# Antibody edits at the surface of a putative pterin-4-alpha-carbinolamine dehydratase

The binder covers a surface of helices, loops and a few strand residues, where glycines and nonpolar side chains lie among glutamates and lysines. The target is a putative bacterial pterin-4-alpha-carbinolamine dehydratase, and the binder is an antibody Fv.

Target sequence: MLKIWSKKQVERKKLTSEEIEHGLGEVTGWESQDDHLKKKFTFSDFAESLAFINKIGDISEASDHHPDITFGWGYAEIAITTHDKGGITAKDFELAGKIDSITAD

Starting design: VH: QVQLVQSGAEVKKPGSSVKVSCKASGYNLLFLKINWVRQAPGQGLEYLGIILFYWSFANYNEKFKGRVTITADKSTSTAYMELSSLRSEDTAVYYCARFDHSTKSKREDDDVWGQGTMVTVSS VL: DVVMTQSPLSLPVTLGQPASISCRSSQSFLDSYGSNLLYWFQQRPGQSPRRLIYQVSNRASGVPDRFSGSGSGTDFTLKISRVEAEDVGVYYCMQAAHFPITFGQGTKLEIK

Folding the sequences together gives this model.
């Protein structure tokens, strides 16, 4: 819309509900709840869950954007938000999309 | 209104490379994901990989890692898939596609597929 | 990779009769939130694929109500209540729960 927005401002802008609904159409199986993008992944055992969350760790460090992770035997629950903006931004959708592309072992 | 339009058919020799383009229109590039899928003649669908368009982040089916490269050019709204070291079994129609995964949106968008690009690899 | 197995691979059907296609996955997609990222695509002769069913049972826009999907866990089914001539083509199931996305082998539906 406005050309005067910097790249970083566009990427880290708190999204409206309409913008979030649009972004949810571009990622796989994510929900918006309590100002977080949330998704649960399932696996056959604990070793697969652990391997998966370690790959998320690598992507998160490389992106300098970090989710909250809860995992256990056969599952990982991921929640993504931009804390200093108090809501969901395009950076959260970037991370969600990267997580969706992780190959499980 | 939303469209993915691909480059035309190509005939290639074994050992060469092919680069297929996919121009996206009617999308908010900030969120757009482009998938690449191929279909050999008389065969099923095979997934190659994905790009997060705005972020230029690509990842690949491990089967093709090392031979496939997926890129995006934001200035032309065009994604590219390049497959190197071509073999006769790479003969296929190559598709770019956007899969809409939303199930609870008030607006339901359909998936969008490019028209396909036939790549023929023959000596 | 998640292996998707379709049955049958060839499905000749008399016009007006029902058809049923099975898809079985090597892994369950079911989570505590009930998410099943299982899709059905139709590819008519000479055309790009198009989505028929998303997330197991939801018809995509413009898909006739004679198409329905069902299933959970590892077993999924696409049904056509009365086959019409325009239904000729190849049908694929697809999972998007685990990267990479994988497809079933396809079921070729033909009119007898």
């Amino acid at each position: 819309m406005l050309k005067i927005w910097s790249k970083k401002q566009v990427e880290r802008k708190k999204l409206t509900s309409e913008e979030i609904e649009h972004g949810l159409g571009e990622v796989t199986g994510w929900e918006s709840q309590d100002d977080h993008l949330k998704k649960k992944f399932t696996f056959s055992d604990f070793a697969e869950s652990l391997a998966f969350i370690n790959k998320i760790g690598d992507i998160s460090e490389a992106s300098d954007h970090h989710p909250d992770i809860t995992f256990g035997w056969g599952y990982a629950e991921i929640a993504i938000t931009t804390h200093d903006k108090g809501g969901i931004t395009a950076k959260d959708f970037e991370l969600a999309g990267k997580i969706d592309s992780i190959t499980a072992d | 209104q939303v469209q993915l339009v691909q480059s035309g058919a190509e005939v290639k020799k074994p050992g060469s490379s092919v680069k297929v383009s996919c121009k996206a229109s009617g999308y908010n590039l900030l969120f757009l994901k482009i998938n690449w899928v191929r279909q050999a003649p008389g065969q099923g669908l095979e997934y190659l990989g994905i790009i997060l368009f705005y972020w230029s982040f690509a990842n690949y089916n491990e089967k093709f890692k090392g031979r496939v490269t997926i890129t995006a050019d934001k200035s032309t709204s065009t994604a590219y898939m390049e497959l190197s070291s071509l073999r006769s079994e790479d003969t296929a129609v190559y598709y770019c596609a956007r899969f809409d995964h939303s199930t609870k949106s008030k607006r339901e968008d359909d998936d969008v597929w490019g028209q396909g690009t036939m790549v023929t690899v023959s000596s | 990779d998640v292996v998707m197995t379709q049955s049958p691979l060839s499905l000749p059907v008399t016009l007006g009769q029902p058809a049923s296609i099975s898809c079985r996955s090597s892994q369950s997609f079911l989570d505590s939130y009930g998410s099943n990222l299982l899709y059905w695509f139709q590819q008519r002769p000479g055309q790009s694929p198009r989505r028929l069913i998303y997330q197991v049972s939801n018809r995509a826009s413009g898909v006739p109500d004679r198409f329905s999907g069902s299933g959970s866990g590892t077993d999924f089914t696409l049904k056509i209540s009365r086959v019409e001539a325009e239904d000729v083509g190849v049908y694929y199931c697809m999972q998007a729960a685990h990267f990479p996305i994988t497809f079933g082998q396809g079921t070729k539906l033909e009119i007898k």

All structures, and every judgment that an edit strengthens, weakens or preserves binding, are computed rather than measured. Binder residues are labelled heavy or light, and unlabelled residues belong to the target. Numbering runs sequentially along each chain and follows no antibody scheme.

## Heavy and light loops around the site

Design 1 combines heavy W55H, heavy F57Q, light D31Q and light L37N. In CDR-H2, the original tryptophan rests against E11, A90, K91 and E94, and the phenylalanine against K98. In CDR-L1, the aspartate grazes K40 and T42, and the leucine meets T28 and G29. In this model, the edits appear to leave the binder far worse at binding. No reliable pose emerges, possibly because so much nonpolar surface is removed.

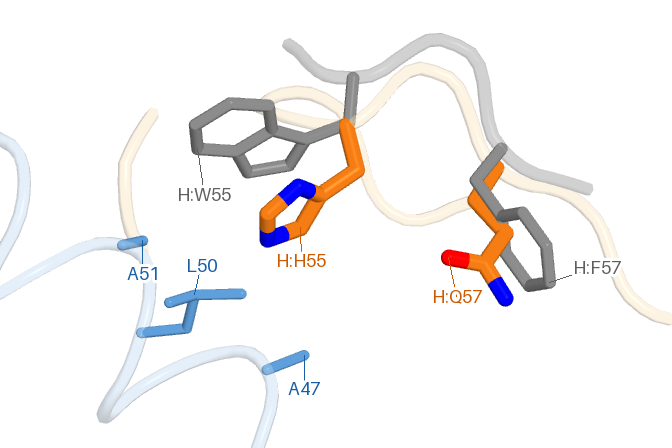
Heavy W55H and F57Q near target A47, L50 and A51, with the old binder overlaid on the new pose, old side chains gray, new ones orange and target residues blue. Each close-up shows one of several predicted models, with close polar atoms joined by dashes; some don't hold up in repeat predictions, and the text doesn't count them.

Design 2 pairs heavy Y54K with heavy H101T. The CDR-H2 tyrosine contacts and hydrogen-bonds to E11, while the CDR-H3 histidine lies against V27 and T28, bonding to T28 and, backbone to backbone, to G25. The pair is predicted to worsen binding greatly. The binder sits differently, its lysine without a steady partner and its threonine only brushing S44.

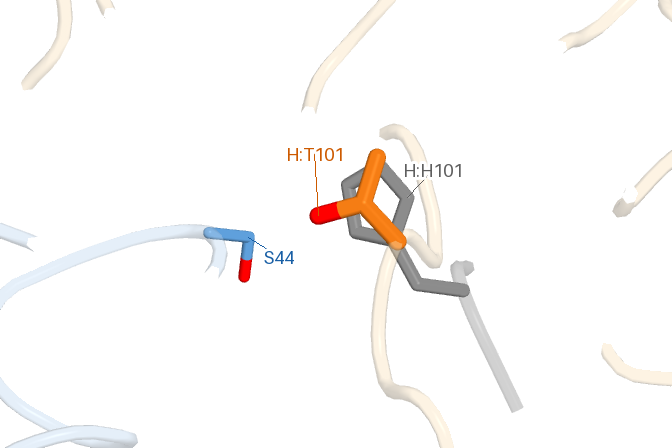
Heavy H101T near target S44, with the old binder overlaid on the new pose.

Design 3 makes heavy F31Y, heavy S102R, light D31M and light L37K. The CDR-H1 phenylalanine nestles among L15, H22, G23, E26, A90 and F93, and the CDR-H3 serine skims L24 and G25. The light residues lie by K40, T42, T28 and G29. For the modelled complex, this variant is strongly affinity-reducing, and its pose is uncertain. Burying a hydroxyl may be costly, but no edit is isolated.

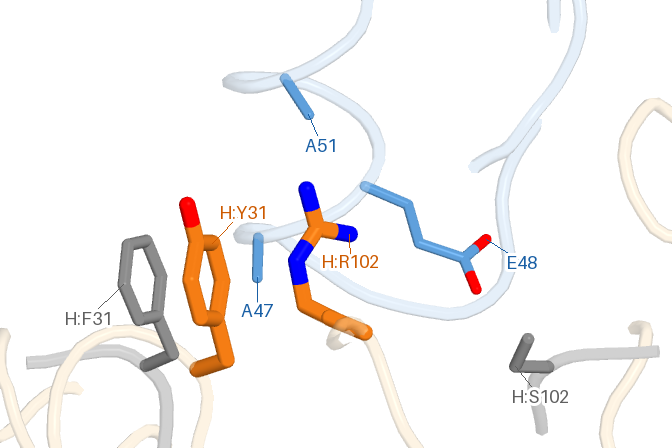
Heavy F31Y and S102R near target A47, E48 and A51, with the old binder overlaid on the new pose.

## CDR-L3 and CDR-H3

Design 4 makes light F99W in CDR-L3, where phenylalanine rests on S101 and I102. The predicted outcome is a large loss of affinity. The binder cannot be placed reliably, suggesting that the larger indole fits poorly against this target loop.

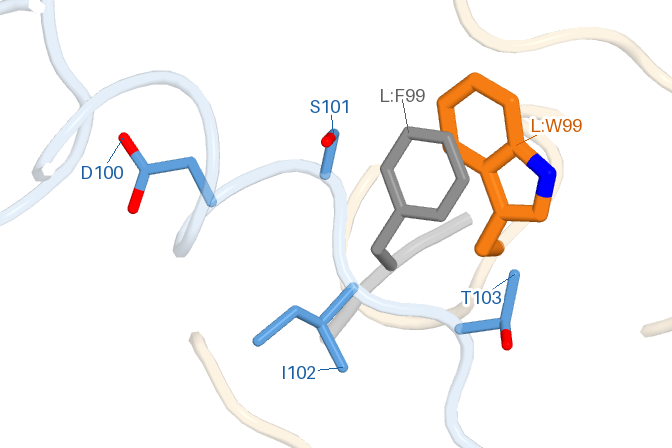
Light F99W beside target D100, S101, I102 and T103.

Design 5 combines light F99W with heavy H101Y, replacing the same phenylalanine and the histidine on V27 and T28. If both edits are made, the binder is expected to bind far worse. The pose is again unresolved. Since the tryptophan suffices for such a loss, little can be inferred about the tyrosine.

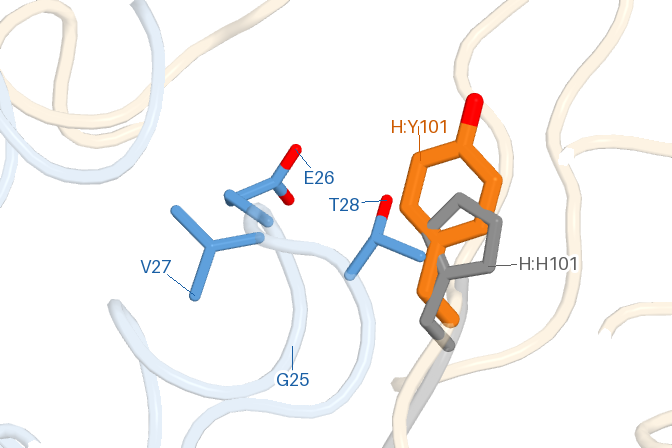
Heavy H101Y beside target G25, E26, V27 and T28.

## CDR-H1 and CDR-H2 at the acidic residues

Design 6 makes heavy K33R in CDR-H1. The lysine lies against E26, hydrogen-bonds to its backbone and forms a salt bridge with D100. With this edit, predicted affinity rises, and the design replaces the start as the running best. Arginine keeps those contacts and adds a bond to the F93 backbone, probably because its guanidinium group can donate in several directions. Elsewhere, the light L30 backbone gains a bond to T42, while heavy L52 leaves E94 and heavy H101 loses its bond to T28.

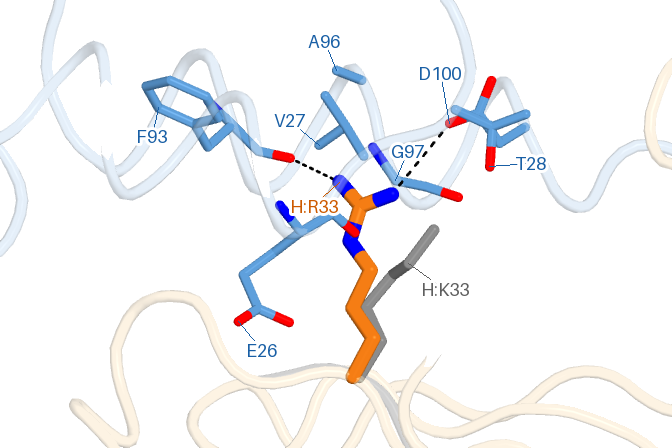
Heavy K33R among target residues including E26, F93 and D100.

Design 7 makes heavy Y54D, replacing the tyrosine bonded to E11. In this model, the edit appears to weaken binding. Aspartate only grazes K7, and it likely suits this site poorly because it is short and shares the charge of E11. New contacts elsewhere with E94, K38 and K40 do not compensate.

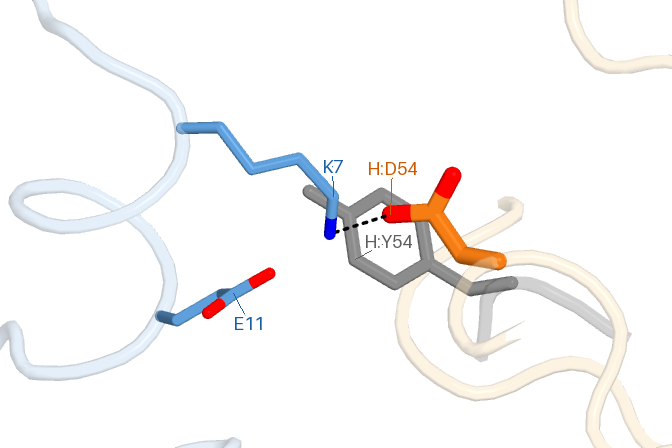
Heavy Y54D beside target K7 and E11.

## CDR-H3 and neighbouring loops

Design 8 makes heavy L32K in CDR-H1 and heavy F99R, D100N and K104N in CDR-H3. The old leucine brushes E26 and the phenylalanine brushes G25 and E26, while the aspartate rests on G25 and the lysine on E31. Together the edits are predicted to worsen binding severely. No dependable pose remains, so contacts cannot explain the loss.

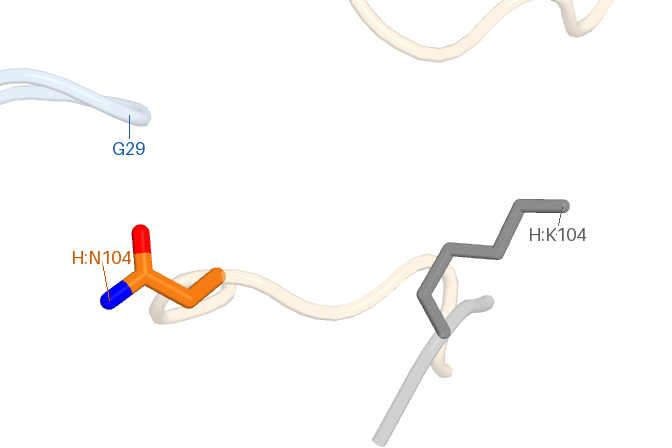
Heavy K104N near target G29, with the old binder overlaid on the new pose.

Design 9 pairs light L30N with light Q55D. The CDR-L1 leucine bonds to T42 through its backbone, and the CDR-L2 glutamine has no consistent target contact. For the modelled complex, this is a sharply affinity-reducing change. The pose is unreliable, perhaps because one of the original side chains supports the shape of a loop.

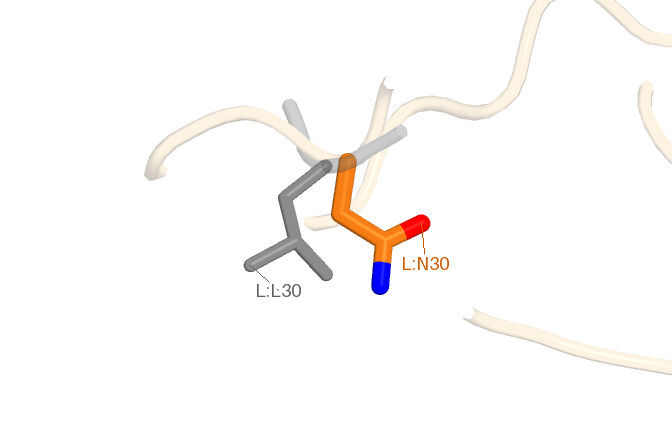
Light L30N, with the old binder overlaid on the new pose and no target residue close enough to draw.

Design 10 makes heavy R98K in CDR-H3, where arginine lies against E26 and forms a salt bridge with it. The predicted outcome is a loss of affinity. Lysine retains both interactions, and heavy F31 regains contact with A90, so the contacts do not explain the result. Positive charge alone seems insufficient here.

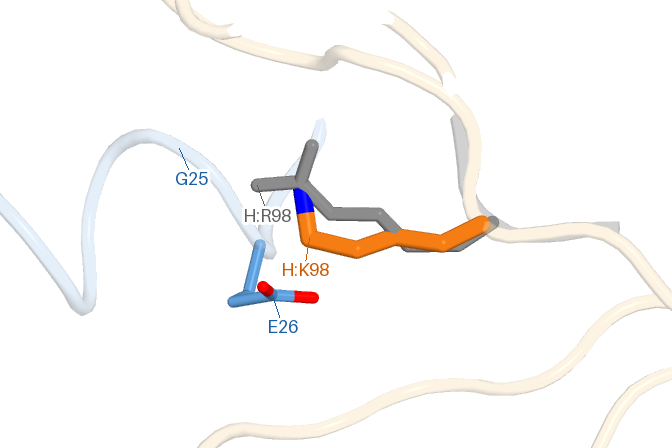
Heavy R98K beside target G25 and E26.

Design 11 makes light A96Y in CDR-L3, where alanine just reaches T28. If this edit is made, the binder is expected to bind about equally well, and the running best stands. Tyrosine settles against T28 and heavy F31 meets A90, but light L30 loses its bond to T42, possibly cancelling any benefit.

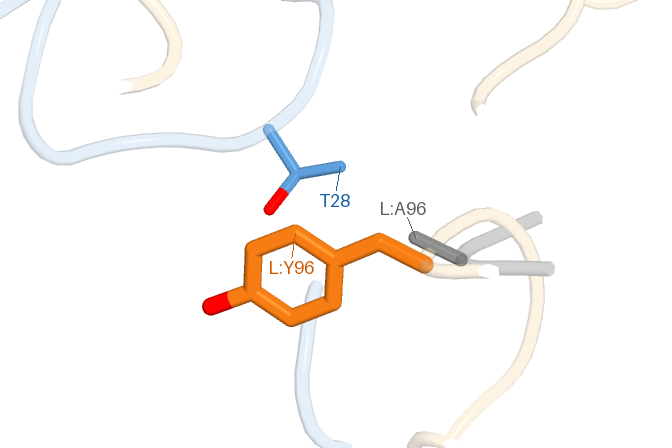
Light A96Y beside target T28.

Design 12 makes heavy R107P, replacing a CDR-H3 arginine that skims E21. With this edit, predicted affinity stays about where it was, and the running best is unchanged. Proline has no steady target contact. Heavy R98 packs less against E26 and light L30 loses its T42 bond, apparently at little cost.

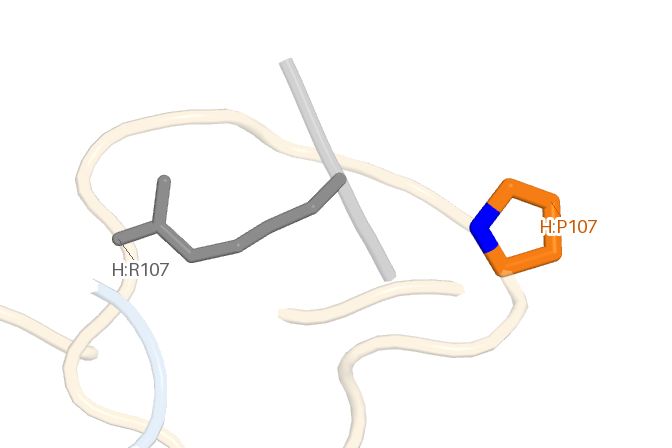
Heavy R107P, with the old binder overlaid on the new pose and no target residue close enough to draw.

Design 13 combines heavy H101F with light D31R. The histidine covers V27 and T28, and the aspartate grazes K40 and T42. In this model, the pair appears to improve binding, and both edits join heavy K33R in the running best. Phenylalanine keeps the packing and restores the backbone bond to G25, while arginine remains as peripheral as aspartate. Heavy N59 gains a bond to S101, and light Y33 reaches K38. A nonpolar ring may suit V27 better, but neither edit can be credited alone.

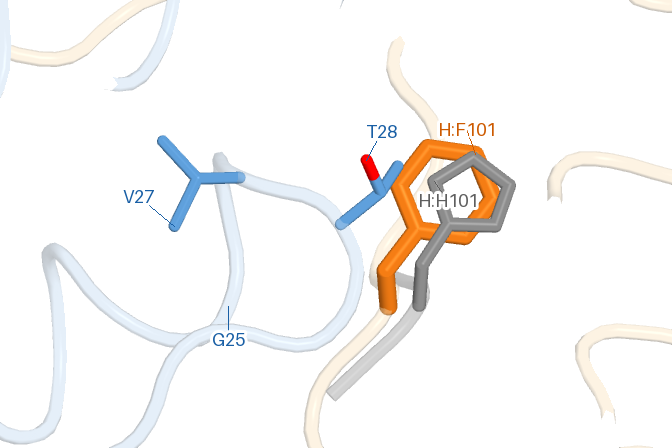
Heavy H101F beside target G25, V27 and T28.

Design 14 pairs heavy S102A with light F99W. The serine skims L24 and G25, while the phenylalanine now rests on S101 and shares a backbone hydrogen bond with A104. The pair is predicted to worsen binding greatly. The pose shifts, with alanine brushing L24, G25 and V27 and tryptophan lying on T103. This again suggests too little room for an indole.

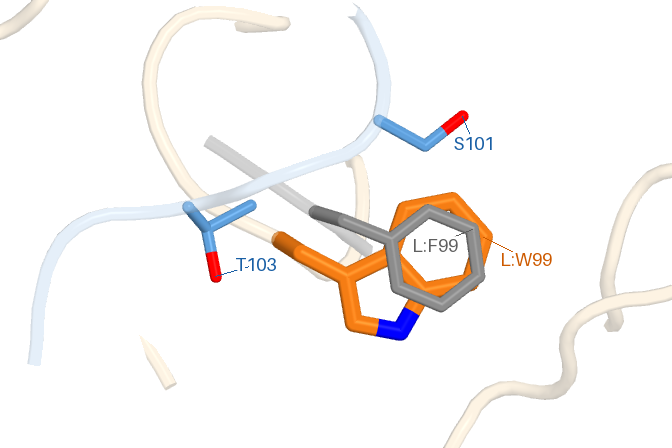
Light F99W near target S101 and T103, with the old binder overlaid on the new pose.

## CDR-H2 and the heavy-chain rim

Design 15 makes heavy F57Y, at the ring lying against K98. For the modelled complex, this is a roughly affinity-neutral change, and the running best stands. Tyrosine keeps the same contact, suggesting that the hydroxyl adds little, while light Y33 leaves K38.

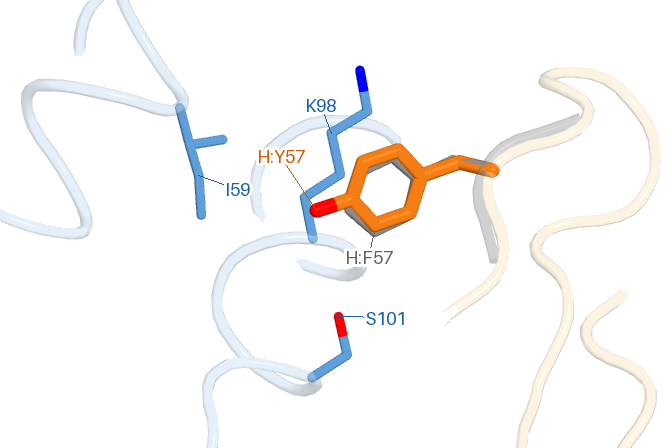
Heavy F57Y beside target I59, K98 and S101.

Design 16 combines heavy W55H with light R31Q. The tryptophan spans E11, A90, K91 and E94, and the arginine grazes K40 and T42. The predicted outcome is a loss of affinity. Histidine keeps E11 and E94, hydrogen-bonding to the latter, but gives up A90 and K91, and heavy Y54 loses its bond to E11. Glutamine touches what arginine did, so the smaller ring is the likelier cause, though it is not isolated.

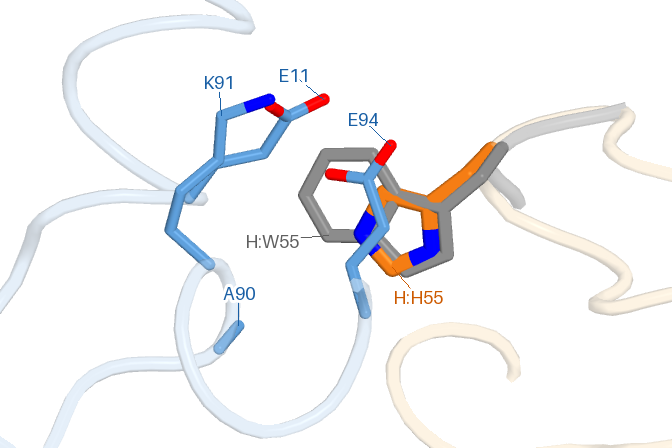
Heavy W55H beside target E11, A90, K91 and E94.

Design 17 makes heavy N28F in CDR-H1, heavy F57Y in CDR-H2, and heavy T103I and R107P in CDR-H3. Of the old residues, only the phenylalanine has a steady contact, with K98. With these edits, predicted affinity rises, and all are kept. Heavy F28 now lies on H22 and heavy I103 on G29, while tyrosine retains K98 and proline has no steady partner. Heavy F31 gains E26, and heavy R33 reaches V27 and bonds to T28. Heavy L30 leaves V10, and heavy F101 loses V27 and its G25 bond. The new nonpolar contacts plausibly explain the gain, since the tyrosine and proline edits are each about neutral alone, but their contributions are not separated.

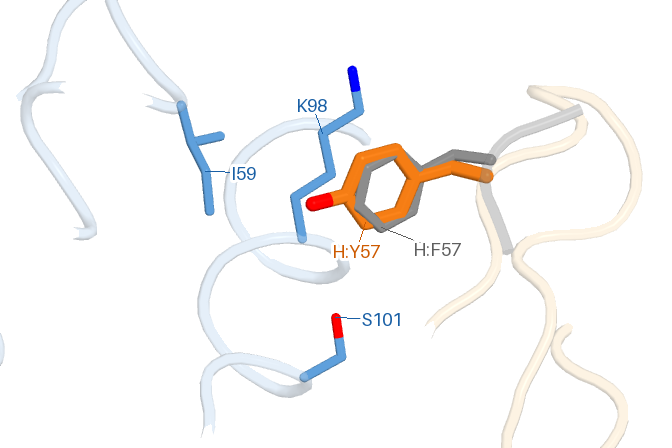
Heavy F57Y beside target I59, K98 and S101.

## The interface as a whole

Design 17 is the best overall and is predicted to bind far better than the start, with a confidently modelled interface. It carries heavy N28F, K33R, F57Y, H101F, T103I and R107P, together with light D31R.

Final sequence: VH: QVQLVQSGAEVKKPGSSVKVSCKASGYFLLFLRINWVRQAPGQGLEYLGIILFYWSYANYNEKFKGRVTITADKSTSTAYMELSSLRSEDTAVYYCARFDFSIKSKPEDDDVWGQGTMVTVSS VL: DVVMTQSPLSLPVTLGQPASISCRSSQSFLRSYGSNLLYWFQQRPGQSPRRLIYQVSNRASGVPDRFSGSGSGTDFTLKISRVEAEDVGVYYCMQAAHFPITFGQGTKLEIK

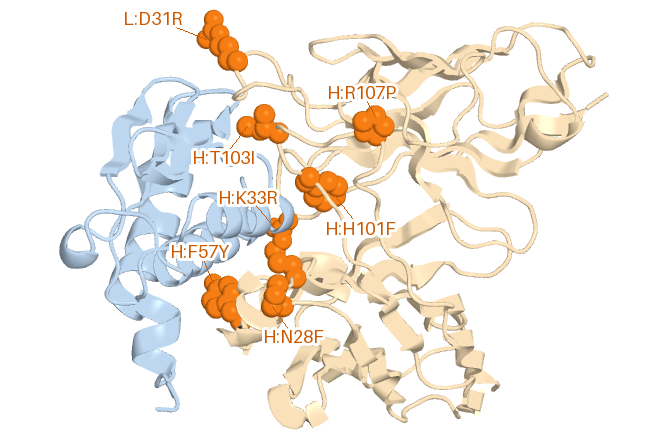
The whole final complex, with the target pale blue, the binder pale orange and side chains that differ from the start as orange spheres.

The predictions favor arginine over lysine at heavy 33, which links the E26 backbone, T28 and D100, and at heavy 98, which pairs with E26. Around these they favor aromatic side chains: heavy F31 among L15, H22 and F93, heavy Y54 bonded to E11, heavy W55 across A90, K91 and E94, and light F99 on S101 and I102. Either phenylalanine or tyrosine serves at heavy 57. Nonpolar residues at heavy 28, 101 and 103, facing H22, T28 and G29, are favored as parts of combined edits.

The predictions disfavor tryptophan at light 99, aspartate at heavy 54 and combinations that shrink heavy W55. They also argue against sets of edits that exchange the loops' leucines and aromatic rings for polar or charged side chains.